The target was a DUF4183 domain-containing protein from Peribacillus.

Target sequence: MPKRVVAYEFYAVANGCQRVFVEEDGITDIEKQVIPDPAKVSYMNLFINGVLQPHDNYTVEAGKLTLNTVDAPITGTPIILQTIII

Starting nanobody, numbered sequentially along the chain: QVQLQESGGGLVQPGGSLRLSCIASGRSISNFNVGWFRQVPGKERTFVSGIMSLRGLTYYVNSVKGRFTISRDRAKNTVYLQMNSLKPEDTAVYYCAATDPPENRRYWGQGTQVTVSS

Backbone model:
Amino acid sequence: MPKRVVAYEFYAVANGCQRVFVEEDGITDIEKQVIPDPAKVSYMNLFINGVLQPHDNYTVEAGKLTLNTVDAPITGTPIILQTIII
Amino acid sequence: QVQLQESGGGLVQPGGSLRLSCIASGRSISNFNVGWFRQVPGKERTFVSGIMSLRGLTYYVNSVKGRFTISRDRAKNTVYLQMNSLKPEDTAVYYCAATDPPENRRYWGQGTQVTVSS
């Protein structure tokens, strides 16, 4: 059987104070934004401003991303959660 | 391991255009999350634009959105940054960086100078 790697992205833009992101916060001009249940995926990668975040810097629940960084990202900062299923 | 080589920098007038290239050797660039960063002397490197591994989702900081376009050519193993409508505040050394999340490693190029001046 062929092995498949599936990737999904959740993409939001920071407002300067927001630390909790739900699926409705994802930008709407690309495909539907999903924050999956971590128990159902192989691994996740969070990029803030192009920089991969250590796992201590965020938590994920189904439909919810919470940032634990010292400061909230400044307005306009791209936030990308990539989800991989192998 | 992957080695990155930036090119395409130079001196241009405001409103001009440049195309930066980030050529990868050793591994396929499509397997990395690739970003362009820029640095003005005395300041930290700041993010400009990125392209995600695999499916190639592109993203940008607000200050360059609509003016800069990141893209990838798998056949040439190269990521590009097309910079249009350049402004003096875009003057910086531009670096590409490749991140391999499974190995949690980041690889940097040497940088290429972009100068926007009348």

All structures and binding outcomes described here were computed predictions, and none was measured.

The Leu54Met/Leu57Phe variant, altered in CDR2, scored far below the starting nanobody, which remained the template (the best design so far). Leu54 had grazed target Val5, Ala7 and Ile84, whereas methionine found no steady partner. Leu57 had rested against target Glu9, Tyr11, Ile30 and Ile80, and phenylalanine kept only Tyr11 and Ile80. The nanobody also bound in a different pose, suggesting that the original one could not accommodate one or both of the larger side chains.

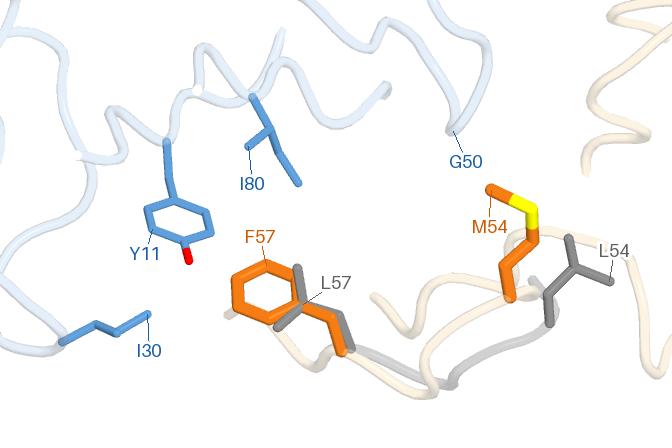
Leu54Met/Leu57Phe with target Tyr11, Ile30, Gly50 and Ile80, the old binder overlaid on the new pose (old side chains gray, new ones orange, target residues blue). These views use one predicted model apiece and draw its polar contacts as dashes; some don't hold up in repeat predictions, and the text doesn't count them.

Arg55Asn/Arg106Ile scored far below the template and could not be placed reliably on the target. In CDR2, Arg55 had formed salt bridges with target Glu9 and Glu31 and a hydrogen bond to the Ala7 backbone. Arg106 in CDR3 had only brushed target Val51 and Leu52. Asparagine is too short and lacks the charge to serve the acidic pair, making it the likelier cause.

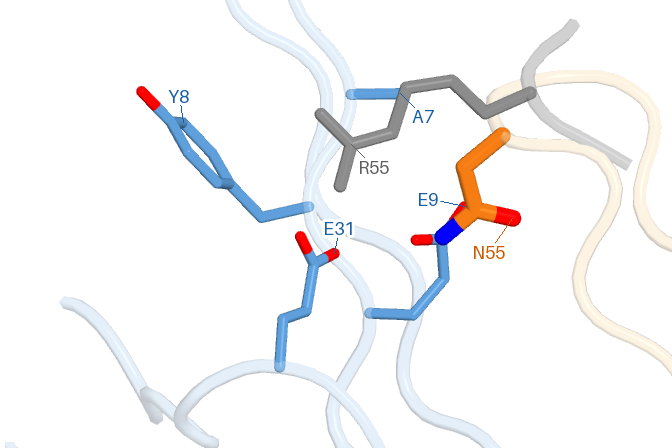
Arg55Asn overlaid on the earlier pose, with target Ala7, Glu9 and Glu31.

With Tyr59Met/Thr99Tyr, the nanobody scored far below the template and had no dependable binding mode. The ring of Tyr59 in CDR2 had covered target Tyr11, Pro78 and Ile80, while Thr99 in CDR3 lay against target Phe47 and Leu52. Losing a flat aromatic surface at one site or crowding the other could each have been responsible.

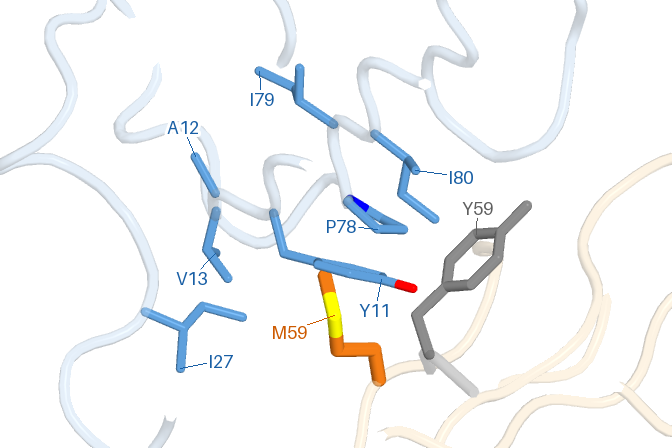
Tyr59Met with target Tyr11, Pro78 and Ile80.

Thr99Ser/Arg106Gln scored above the template and replaced it. Serine, a methyl group smaller than threonine, made only slight contact with target Phe47 and Leu52. Gln106, however, packed against target Leu52 and hydrogen-bonded to the backbone of Gly50 and Leu52, in a loop that arginine had scarcely engaged. Elsewhere, binder Asn33 gained a hydrogen bond to target Gln82, the backbone of binder Phe47 gained one to Asn49, and binder Met52 reached Glu9. Some packing was lost, between binder Arg55 and target Ala7 and between binder Leu57 and target Tyr11 and Ile80. The fit of a neutral amide to exposed backbone plausibly helped, although neither replacement was tested alone.

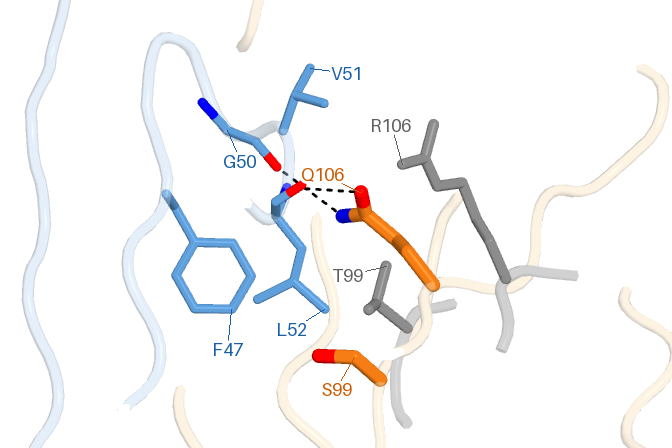
Thr99Ser/Arg106Gln with target Phe47, Gly50, Val51 and Leu52.

The CDR2 pair Ser53Phe/Arg55Lys scored far below the new template, leaving the pose uncertain. Phenylalanine could not reproduce the hydrogen bond from Ser53 to target Gln82 and added considerable bulk. Lysine retained a positive charge, but its single amino group may have spanned target Glu9 and Glu31 less well than the broad guanidinium group of arginine.

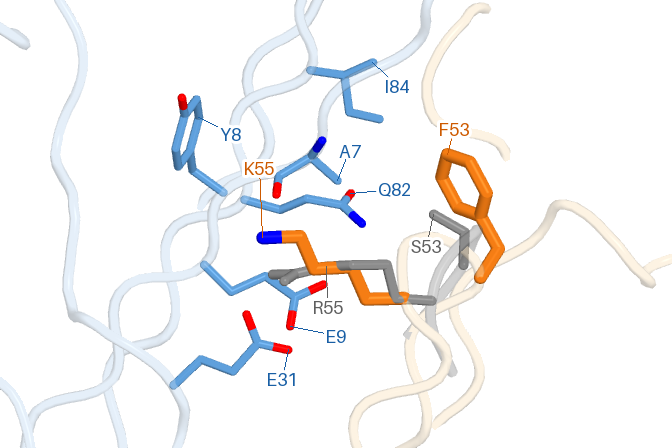
Ser53Phe/Arg55Lys overlaid on the earlier pose, with target Glu9, Glu31 and Gln82.

Leu54Arg/Arg105Lys also scored far below the template, and no convincing complex emerged. Leu54 now packed against target Val5, Ala7 and Ile84, a nonpolar patch offering no partner for a charge. This mismatch seemed more consequential than the conservative change in CDR3, where Arg105 had only skimmed target Leu52.

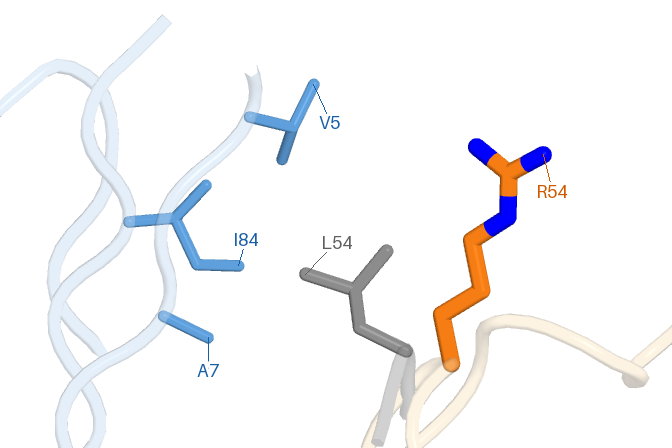
Leu54Arg overlaid on the earlier pose, with target Val5, Ala7 and Ile84.

The variant carrying Arg55Gln/Ser99Asp scored far below the template and lacked a reliable pose. Glutamine removed the charge that paired with target Glu9 and Glu31. Aspartate introduced a carboxylate beside hydrophobic target Phe47 and Leu52, where shedding its water would probably be costly.

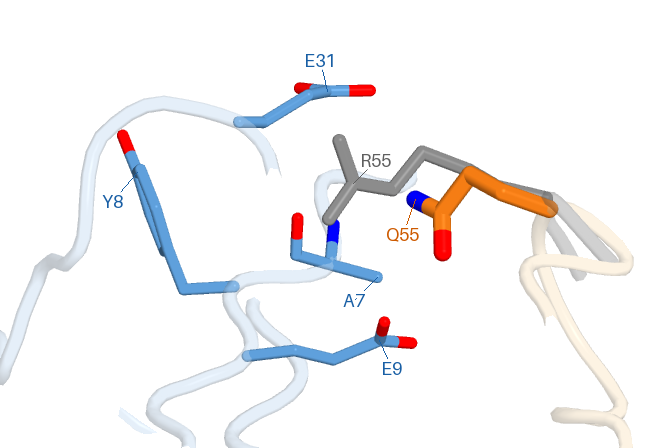
Arg55Gln overlaid on the earlier pose, with target Ala7, Glu9 and Glu31.

Leu54Tyr/Pro101Leu scored far below the template, with no well-defined placement. Pro101 in CDR3 had packed on target Ile84 and made a backbone hydrogen bond to Asn45. Leucine there may have loosened the loop, and tyrosine may have been too large for the neighboring patch of target Val5, Ala7 and Ile84 that Leu54 had occupied.

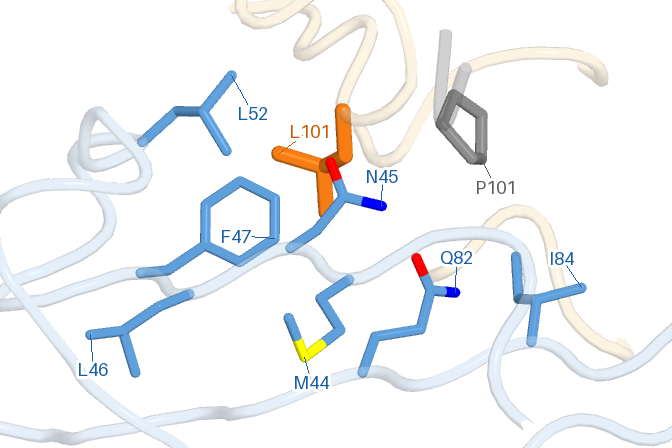
Pro101Leu overlaid on the earlier pose, with target Asn45 and Ile84.

For Met52Phe/Gln106Met, the variant scored far below the template and the binding mode was unresolved. The flexible Met52 of CDR2 had fitted among target Glu9, Phe47 and Gln82, a space that a rigid ring might not suit. Methionine at position 106 resembled glutamine in size but lacked the amide for bonding to the backbone of target Gly50 and Leu52.

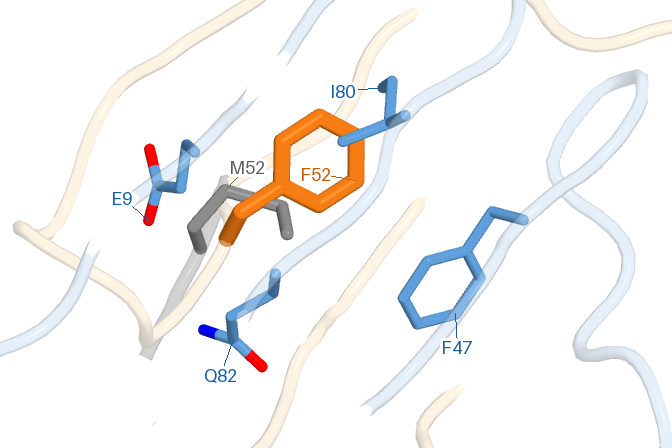
Met52Phe overlaid on the earlier pose, with target Glu9, Phe47 and Gln82.

Asn33Phe/Arg55Pro scored far below the template and gave no trustworthy pose. Asn33 in CDR1 had both rested on target Phe47 and hydrogen-bonded to Gln82, and phenylalanine could at best fill the first role. Proline removed the charge facing target Glu9 and Glu31 and may also have distorted CDR2.

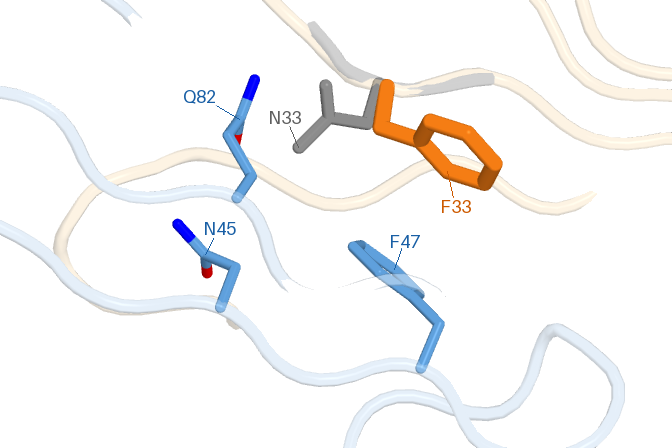
Asn33Phe overlaid on the earlier pose, with target Phe47 and Gln82.

Leu54Ile/Pro101Leu scored below the template. Ile54 kept the contacts with target Val5, Ala7 and Ile84. Leu101 still packed on Ile84 but lost the backbone hydrogen bond to target Asn45, a loss apparently not offset by new packing of binder Ser99 on target Phe47 and binder Asn104 on target Leu52. Because Leu54Tyr/Pro101Leu shared the CDR3 replacement and fared much worse, position 54 evidently tolerated an aliphatic side chain better than tyrosine.

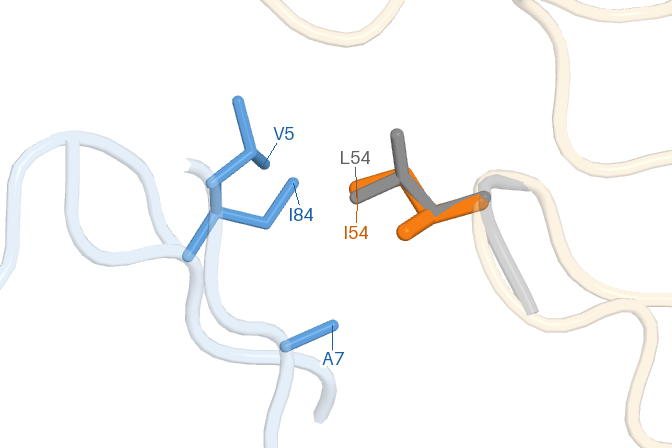
Leu54Ile with target Val5, Ala7 and Ile84.

The Ser53Gln/Asn104Val variant scored far below the template and could not be positioned with confidence. Glutamine can form hydrogen bonds, but it may have been too long to meet target Gln82 as serine had. In CDR3, valine put a branched, nonpolar group where Asn104 had lain against target His55.

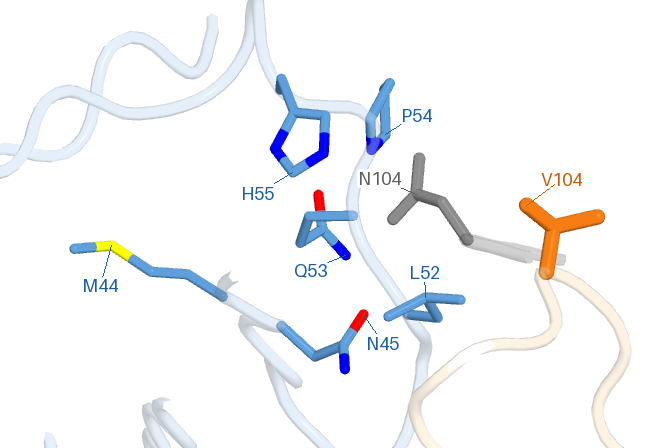
Asn104Val with target Leu52, Pro54 and His55.

Leu57Asp/Ser99Thr scored far below the template, again without a credible pose. Leu57 had packed on target Glu9, so aspartate brought a negative charge to an acidic surface that also included Glu31. Repulsion was the likelier explanation, since threonine at position 99 had been compatible with the starting pose.

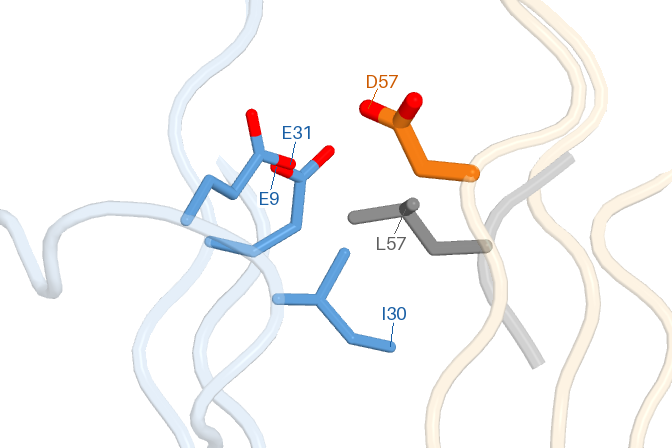
Leu57Asp with target Glu9, Ile30 and Glu31.

Combining Pro101Ile/Gln106Phe in CDR3 produced a variant that scored far below the template and had no settled pose. Isoleucine removed the ring constraint at the residue that contacted target Asn45 and Ile84. Phenylalanine, like methionine before it, offered no side-chain hydrogen bonds to the backbone of target Gly50 and Leu52.

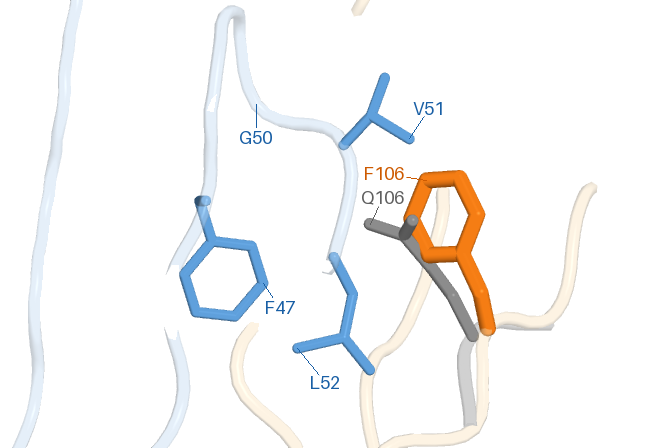
Gln106Phe overlaid on the earlier pose, with target Gly50, Val51 and Leu52.

Leu57Val/Pro102Thr scored above the template and was carried forward. Val57 packed on target Glu9 as leucine had, and Thr102 in CDR3 lay against target Tyr43 as proline had. The unchanged contacts did not explain the gain, and it could not be assigned to either replacement.

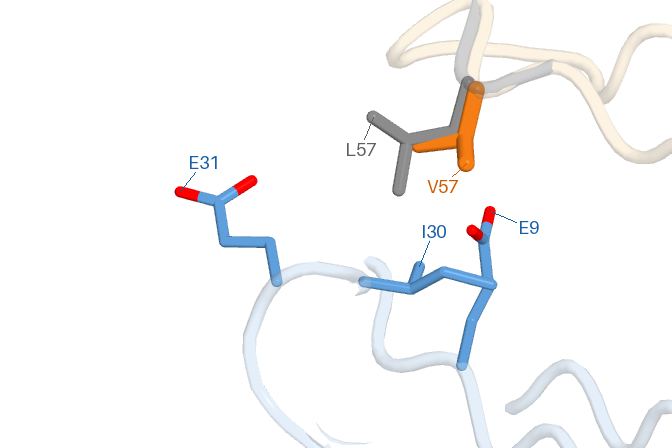
Leu57Val with target Glu9, Ile30 and Glu31.

Tyr59Phe/Pro101Val scored below this updated template. Tyr59 had contacted target Tyr11, Ile30 and Ile80, whereas phenylalanine, lacking the hydroxyl, lay against Ile27, Pro78 and Ile80. Binder Val57 gained contact with target Tyr11, but binder Arg55 lost its hydrogen bond to the Ala7 backbone. Val101 preserved both the bond to target Asn45 and the packing on Ile84. The contacts therefore pointed to the shift in CDR2, although a cost from losing proline could not be excluded.

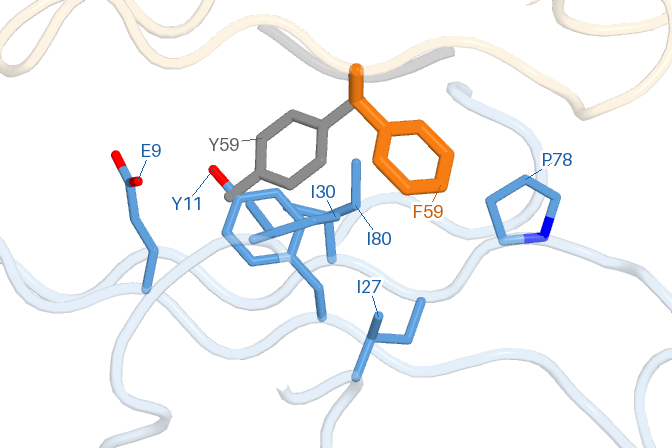
Tyr59Phe with target Tyr11, Ile27, Ile30, Pro78 and Ile80.

The best design overall carried Leu57Val/Thr99Ser/Pro102Thr/Arg106Gln. It scored above the starting nanobody, and its interface was predicted with confidence.

Final nanobody: QVQLQESGGGLVQPGGSLRLSCIASGRSISNFNVGWFRQVPGKERTFVSGIMSLRGVTYYVNSVKGRFTISRDRAKNTVYLQMNSLKPEDTAVYYCAASDPTENRQYWGQGTQVTVSS

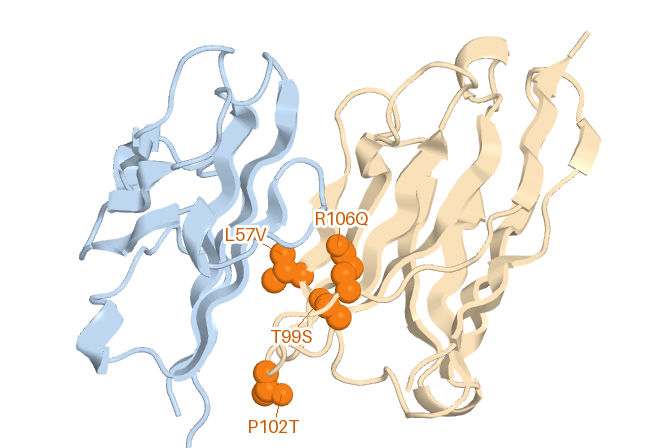
The final complex, with the target pale blue, the binder pale orange and the side chains that differ from the start as orange spheres.

The predictions favored a CDR2 matched closely to the target's strands and nearby loops. Arg55 paired with target Glu9 and Glu31, Leu54 covered Val5, Ala7 and Ile84, and Tyr59 lay across Tyr11, Ile30 and Ile80. Flexible Met52 and the small polar Ser53, together with Asn33 of CDR1, surrounded target Gln82, while position 57 suited a compact aliphatic residue beside Glu9. In CDR3, the preferred combination was a small Ser99, Pro101 at target Asn45 and Ile84, Thr102 at Tyr43, Asn104 at His55, and a Gln106 amide bonded to the backbone of Gly50 and Leu52. Framework Phe37 and Phe47, never varied, met the same target loop around Gly50.

The predictions disfavored variants that replaced Arg55, even with lysine, or Pro101, and those that removed the amide at position 106. The same held for aromatic bulk at binder positions 33, 52, 53, 54, 57 and 99, a positive charge at 54, and a negative charge at 57 or 99. Since every variant carried two replacements, these preferences for individual positions remained inferences.